Student: A methionine on one of the target's strands nestles against the nanobody's loops and framework alike. The target is a DUF3617 family protein from Kerstersia: MKLSQFAVAASLAVLSSQGQAAQYPFADLQAFQGLENGLWHWTMTTQPRQPVIPDQDQRRCVDIARSLERAMQEIQKNAPQCAIQVQSDTAERAELSSQCPAMQIMPGIAVPAMQISYLVQRLGKNEIQVVATAPNFLTGSGNLSFRHQAQRLGACPQQ

The starting nanobody is: QVQLVESGGGLVQAGGSLRLSCAASGFDGIIPYVRWYRQAPGKEREWVAAINTFDGSTYYADSVKGRFTISRDNAKNTVYLQMNSLKPEDTAVYYCNVLSLSGLGPLVSYWGQGTQVTVSA

Predicted structure:
Amino acid sequence: MKLSQFAVAASLAVLSSQGQAAQYPFADLQAFQGLENGLWHWTMTTQPRQPVIPDQDQRRCVDIARSLERAMQEIQKNAPQCAIQVQSDTAERAELSSQCPAMQIMPGIAVPAMQISYLVQRLGKNEIQVVATAPNFLTGSGNLSFRHQAQRLGACPQQ
Amino acid sequence: QVQLVESGGGLVQAGGSLRLSCAASGFDGIIPYVRWYRQAPGKEREWVAAINTFDGSTYYADSVKGRFTISRDNAKNTVYLQMNSLKPEDTAVYYCNVLSLSGLGPLVSYWGQGTQVTVSA
Repeated sequence: MKLSQFAVAASLAVLSSQGQAAQYPFADLQAFQGLENGLWHWTMTTQPRQPVIPDQDQRRCVDIARSLERAMQEIQKNAPQCAIQVQSDTAERAELSSQCPAMQIMPGIAVPAMQISYLVQRLGKNEIQVVATAPNFLTGSGNLSFRHQAQRLGACPQQ
Repeated sequence: QVQLVESGGGLVQAGGSLRLSCAASGFDGIIPYVRWYRQAPGKEREWVAAINTFDGSTYYADSVKGRFTISRDNAKNTVYLQMNSLKPEDTAVYYCNVLSLSGLGPLVSYWGQGTQVTVSA
């Protein structure tokens, strides 16, 4: 699956594309500065575990700036318009939220408007974790969290 | 990179059948909903059918109930629309729409390019 760096970058791009009082380019968060290009290992798990949402475990070469640009373009084109706020932004940790509008799935069925909370943690020079938490739309109660963890393994192999 | 590939459209006489396919690739995780829409010349795009891939529930617009069946191949992220007893008023461009769960919380909507279905009298 090719979306591991995209999933992380998509979070970044959605947050970064707001122009107004929103100052939320994920790329501009202190915790994202200084990440190096190379071979990255990305994982994603859910809490609580959801069998219908399989864990992800991928390795791929990442050009950080290019990946963010692609994700921003894709998000701008396809994502709902969410209002985004940064609650805190430090080199080690960032907290953000987004308020997203309802989405109609079909006549009579919609995903309600919701707030999504993001916790970004820089765990090392080339290691970052993003946890996105939203109401659990699968069960109708409680929260569902997506934990993304990424770390650089080294330089990309030469071709 | 996300791709949706629709196929199976064509010209068919009234009373005939067609099977449309929507193959999705490049999505991280899973696709909770796949929807079919159609747009006839000079008309607004209208919803036709949907499937919830988590529990398999299917939903249809009144105009196609009993004639169209949406189904999926769980292993391939491919969704089908079996269209039977086709009528000239079913003539339209048919669009696959995917609601993707990317791990960011909100569902993200993706559209295919469409496939033409023409039903002759």

Tutor: That is target Met106, numbering each chain sequentially rather than by an antibody scheme. All structures and binding changes here are computed, not measured. Each trial mutates the reference, the best binder so far.

Student: In CDR3, Leu99 touches target Ile105, and Tyr110 target Glu74 and Asn78. Should Leu99→Phe/Tyr110→Gly bind worse than the reference?

Tutor: Yes, far worse, by prediction. No reliable pose emerges. Phenylalanine may crowd Ile105, or glycine may give up useful packing.

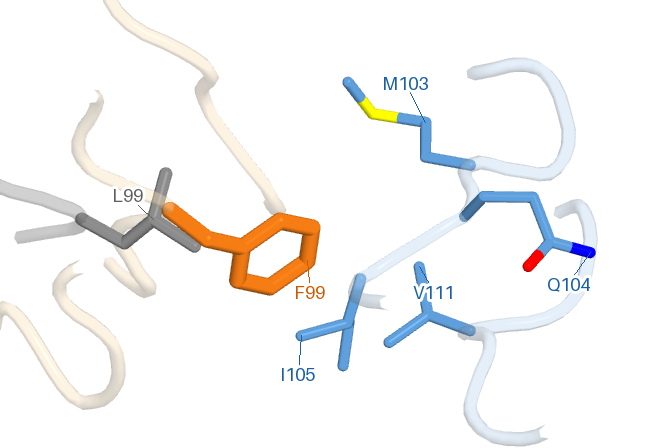
Leu99→Phe near target Met103 and Ile105, with the old side chain gray, the new orange and target residues blue. These views use one predicted model apiece and draw its polar contacts as dashes; some don't hold up in repeat predictions, and the text doesn't count them.

Student: Val108 in CDR3 rests on target Asn78. Should I expect Val108→Thr to boost binding?

Tutor: No, expect little change, so the reference stands. Threonine keeps Asn78 and adds target Ala79, probably because it shares valine's branched shape.

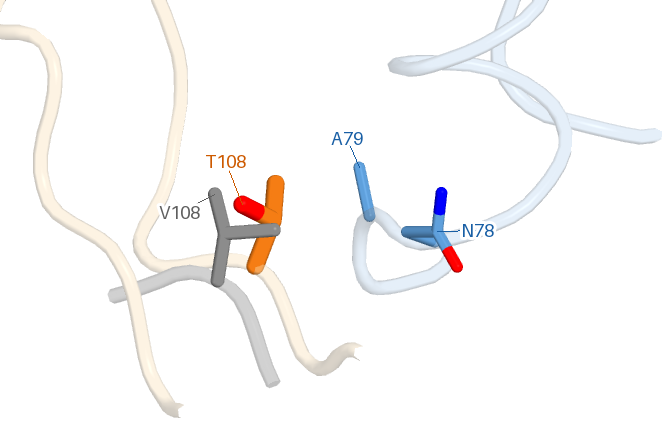
Val108→Thr beside target Asn78 and Ala79.

Student: Phe27 in CDR1 has no steady partner, while Phe54 in CDR2 meets target Val52 and Leu138. What does Phe27→Met/Phe54→Leu do?

Tutor: It enhances predicted binding and becomes the reference. The pose shifts, Met27 stays unengaged and Leu54 keeps only Val52. A smaller side chain may let the binder settle better, but neither mutation is tested alone.

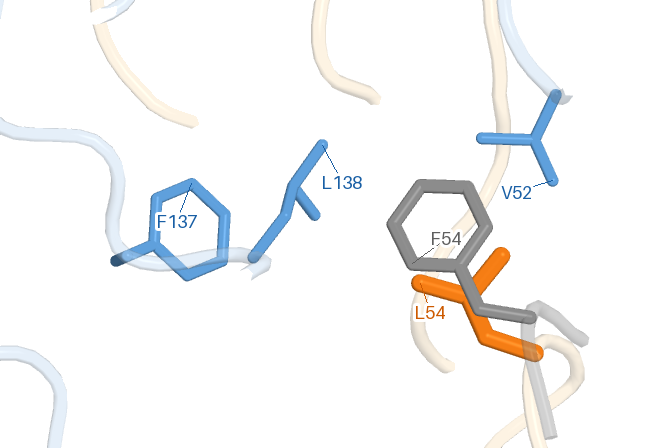
Phe54→Leu near target Val52, Phe137 and Leu138.

Student: Arg35 in CDR1 lies against target Ile105 and hydrogen-bonds to its backbone; Leu99 touches target Met103 and Ile105. Would Arg35→His/Leu99→Gln weaken binding?

Tutor: Yes, it is predicted to fall sharply, with no dependable pose. Histidine may be too short to reach that backbone, and glutamine brings polarity to a greasy patch.

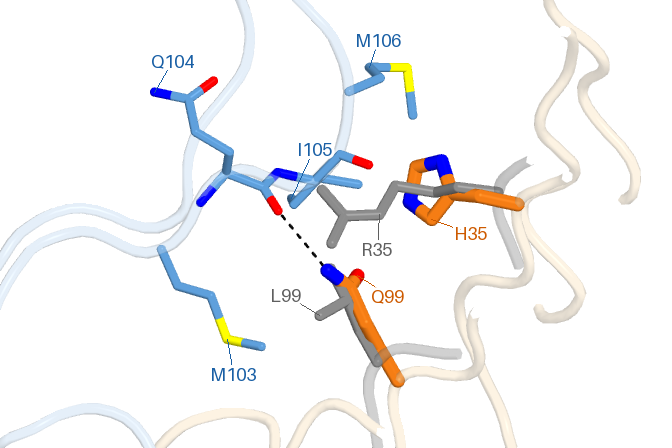
Arg35→His/Leu99→Gln beside target Met103 through Met106.

Student: Asp28 in CDR1 grazes target Ser4 and Gln5, and Leu101 in CDR3 contacts target Phe137 and Phe146. Is a boost likely from Asp28→Tyr/Leu101→Phe?

Tutor: No, the prediction hardly moves, and neither is kept. Tyr28 reaches target Met44 and Gln56, while Phe101 switches to target Val52, Ile53 and Leu138, perhaps trading one hydrophobic patch for another.

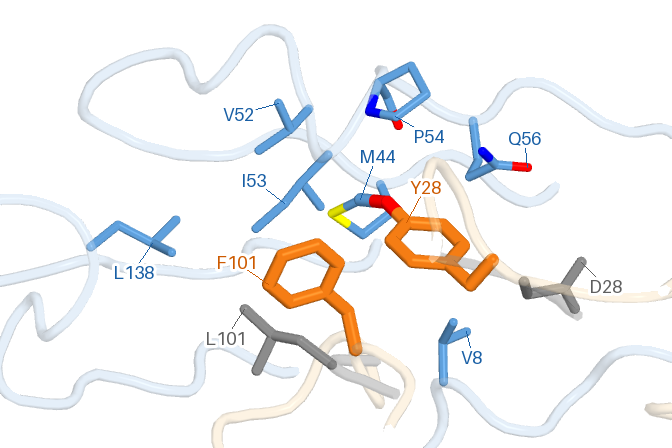
Asp28→Tyr/Leu101→Phe with target Met44, Val52, Ile53, Gln56 and Leu138.

Student: Arg35 bonds to target Ile105, and Leu107 in CDR3 sits against target Met103, Val111 and Phe137. Explain what Arg35→Tyr/Leu107→His does.

Tutor: It severely impairs predicted binding, leaving no trustworthy pose. Both Arg35 replacements accompany this result, suggesting its reach matters, though a polar histidine among hydrophobic neighbors could also be responsible.

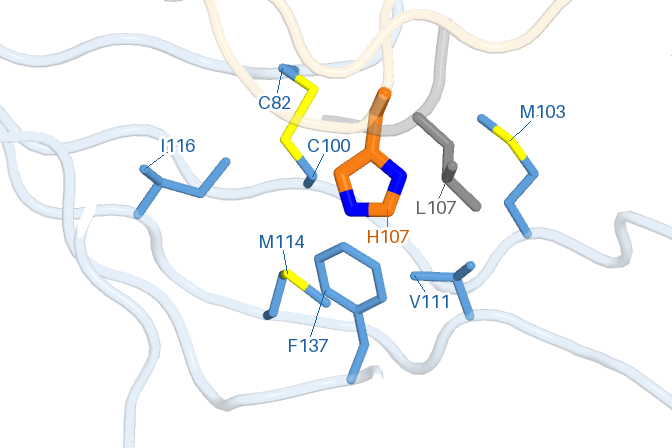
Leu107→His among target Met103, Val111 and Phe137.

Student: In CDR3, Gly103 and Leu104 hydrogen-bond through their backbones to target His148 and Tyr118 respectively. Leu104 also touches target Ala7, Val8 and Tyr118. Should Gly103→Ser/Leu104→Phe bind worse?

Tutor: No, it should bind better, and it is the new reference. Both bonds survive. Ser103 adds packing with target Met44 and Phe146, and Phe104 lies against target Leu68, Met72, Ile75 and His148. Together they probably fill this largely hydrophobic space better.

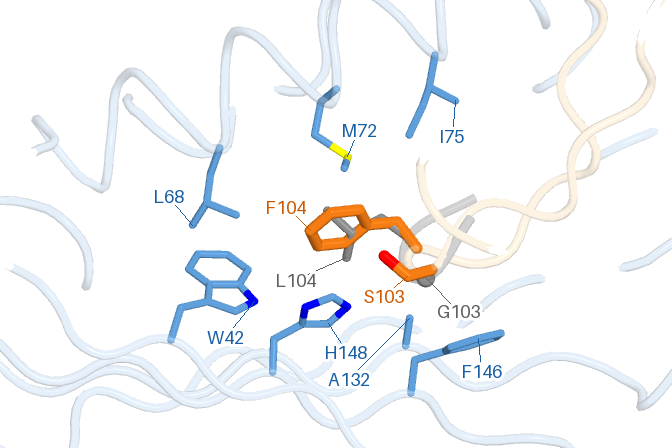
Gly103→Ser/Leu104→Phe with target Leu68, Met72, Ile75, Phe146 and His148.

Student: Pro32 in CDR1 now touches target Phe137. Should I expect a boost from Pro32→Leu?

Tutor: Yes, a boost is predicted, so it carries forward. Leu32 only brushes target Leu138, and binder Ile30 loses that same partner, so contacts don't explain the gain. Removing proline may relax the loop.

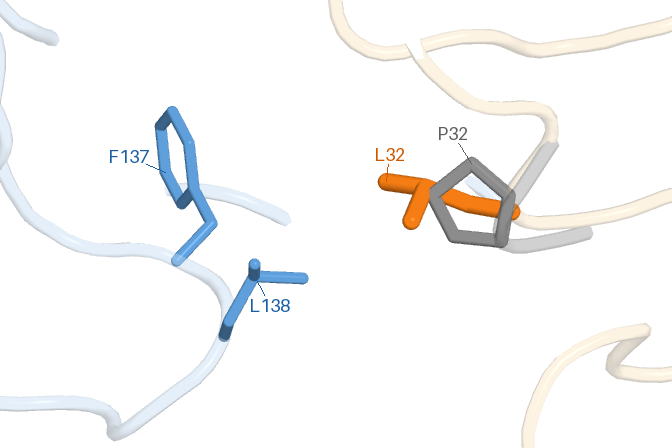
Pro32→Leu near target Phe137 and Leu138.

Student: Gly105 in CDR3 skims target Met114, Ile116 and Phe146. What does Gly105→Lys do?

Tutor: It greatly impairs modelled binding. The pose shifts, lysine meets target Ala79, and binder Phe104 and Val108 both lose target Ile75. There seems to be no room for a long, charged side chain.

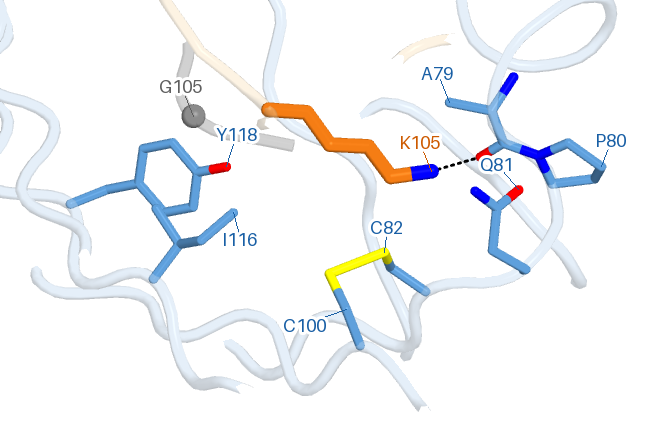
Gly105→Lys near target Ala79, Ile116 and Tyr118.

Student: Leu101 now contacts target Leu138 and Phe146, while its neighbor Ser102 grazes target Ile75 and Phe146. Would Leu101→Tyr/Ser102→Val fall behind the reference?

Tutor: Yes, far behind, in the prediction. Tyr101 touches target Phe137, Leu144 and Phe146, Val102 scarcely reaches Phe146, and binder Val108 loses Ile75. Tyrosine's hydroxyl may suit this greasy spot poorly, or valine may strain the loop.

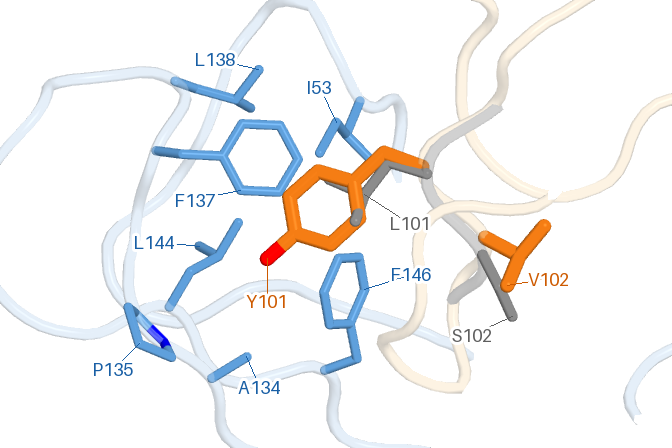
Leu101→Tyr/Ser102→Val near target Phe137, Leu138, Leu144 and Phe146.

Student: In CDR1, Met27 has no steady partner and Ile30 leans on target Val52 and Ile53. Should Met27→Phe/Ile30→Tyr boost binding?

Tutor: No, expect about the same, so the reference stays. Phe27 remains unengaged, and Tyr30 keeps both partners while adding target Leu138. This edge appears to accept either hydrophobic shape.

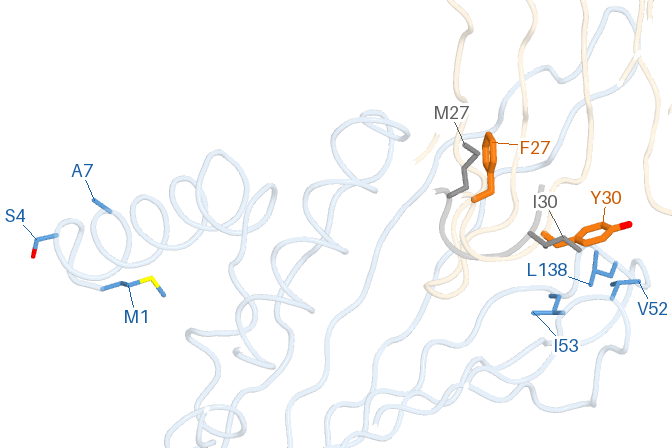
Met27→Phe/Ile30→Tyr with target Val52, Ile53 and Leu138.

Student: Leu101 meets target Leu138 and Phe146, and Val108 target Ile75 and Asn78. Explain the effect of Leu101→Ile/Val108→Asn.

Tutor: Predicted binding drops steeply. Ile101 swaps Leu138 for target Phe137, Asn108 makes only glancing contact with target Asn78 and Ala79, and binder Phe104 loses Ile75. Since threonine is tolerated at 108, losing the branched shape may matter, though isoleucine could share the blame.

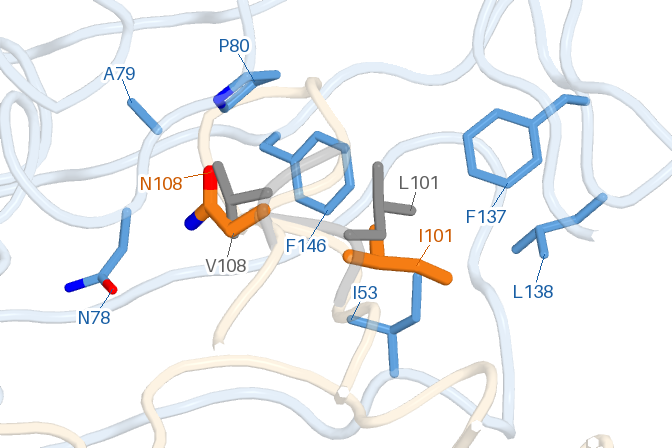
Leu101→Ile/Val108→Asn with target Asn78, Ala79, Phe137, Leu138 and Phe146.

Student: Leu101 has those same partners, and Tyr110 rests on target Asn78. Should Leu101→Ser/Tyr110→Arg bind worse?

Tutor: Yes, it is expected to be weaker. Arg110 keeps Asn78 and forms a salt bridge with target Glu74, but Ser101 touches only target Phe137. The lost hydrophobic packing may outweigh the new charge pair.

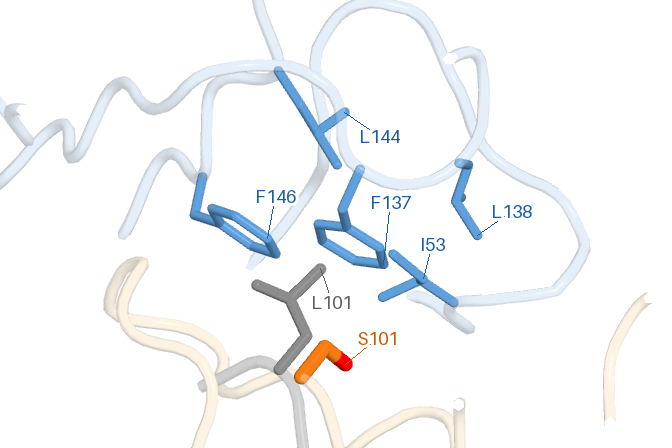
Leu101→Ser near target Phe137, Leu138 and Phe146.

Student: Gly29 in CDR1 makes no lasting contact; Ser103 touches target Phe146 and bonds to target His148. Might Gly29→Ser/Ser103→Phe boost binding?

Tutor: No, expect a decline. Ser29 finds no steady partner. Phe103 keeps the backbone bond but leaves Phe146 to lie against target Trp42 and His148. The pose shifts, perhaps because the ring is too bulky.

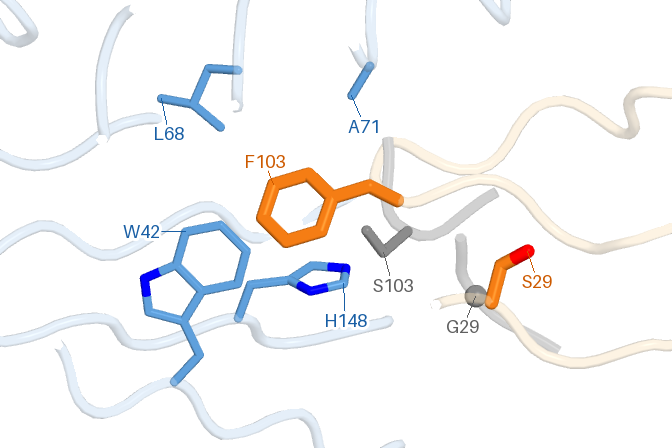
Gly29→Ser/Ser103→Phe, with the old binder laid onto the new pose, near target Trp42 and His148.

Student: In CDR1, Asp28 now brushes target Ile75, and Ile31 has no steady partner. What does Asp28→Trp/Ile31→Val do?

Tutor: It leaves predicted binding essentially unchanged and is not kept. Neither new residue holds a contact, which probably explains the indifference.

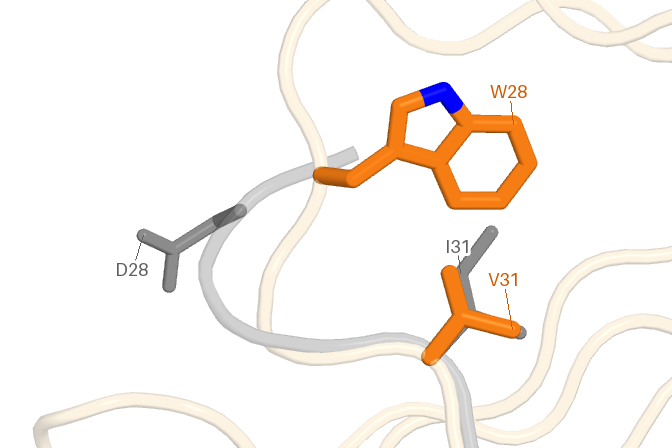
Asp28→Trp/Ile31→Val, with the old binder laid onto the new pose and no target residue close enough to draw.

Student: Which design is best overall?

Tutor: The one carrying Phe27→Met/Pro32→Leu/Phe54→Leu/Gly103→Ser/Leu104→Phe, predicted to bind far better than the start, with a confidently modelled interface: QVQLVESGGGLVQAGGSLRLSCAASGMDGIILYVRWYRQAPGKEREWVAAINTLDGSTYYADSVKGRFTISRDNAKNTVYLQMNSLKPEDTAVYYCNVLSLSSFGPLVSYWGQGTQVTVSA

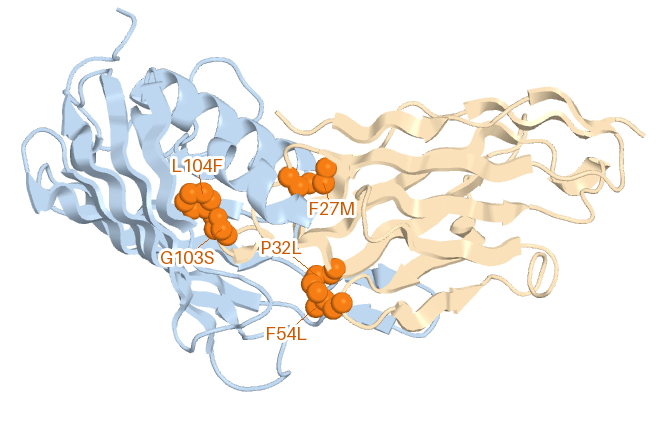
The final complex, with the target pale blue, the binder pale orange and side chains that differ from the start as orange spheres.

Student: So what does this target want from a binder?

Tutor: The predictions favor hydrophobic packing secured by backbone hydrogen bonds. Binder Tyr33, Trp47, Ala50 and Tyr59 surround target Met106, while Arg35 and Leu99 hold target Ile105.

In CDR3, they favor leucine at 101 and 107 against the target's nonpolar side chains, and a small residue at 103 beside an aromatic at 104, their backbones bonded to target His148 and Tyr118. Position 108 suits a compact branched residue, and Tyr110 covers target Asn78. In CDR1, leucine beats proline at 32, while 27, 28, 30 and 31 look permissive.

The clearest thing to avoid is lysine in place of Gly105. Replacing Arg35, adding bulk at 103, or putting polar residues at 99, 101 or 107 also looks unfavorable, though each of those warnings rests on paired mutations.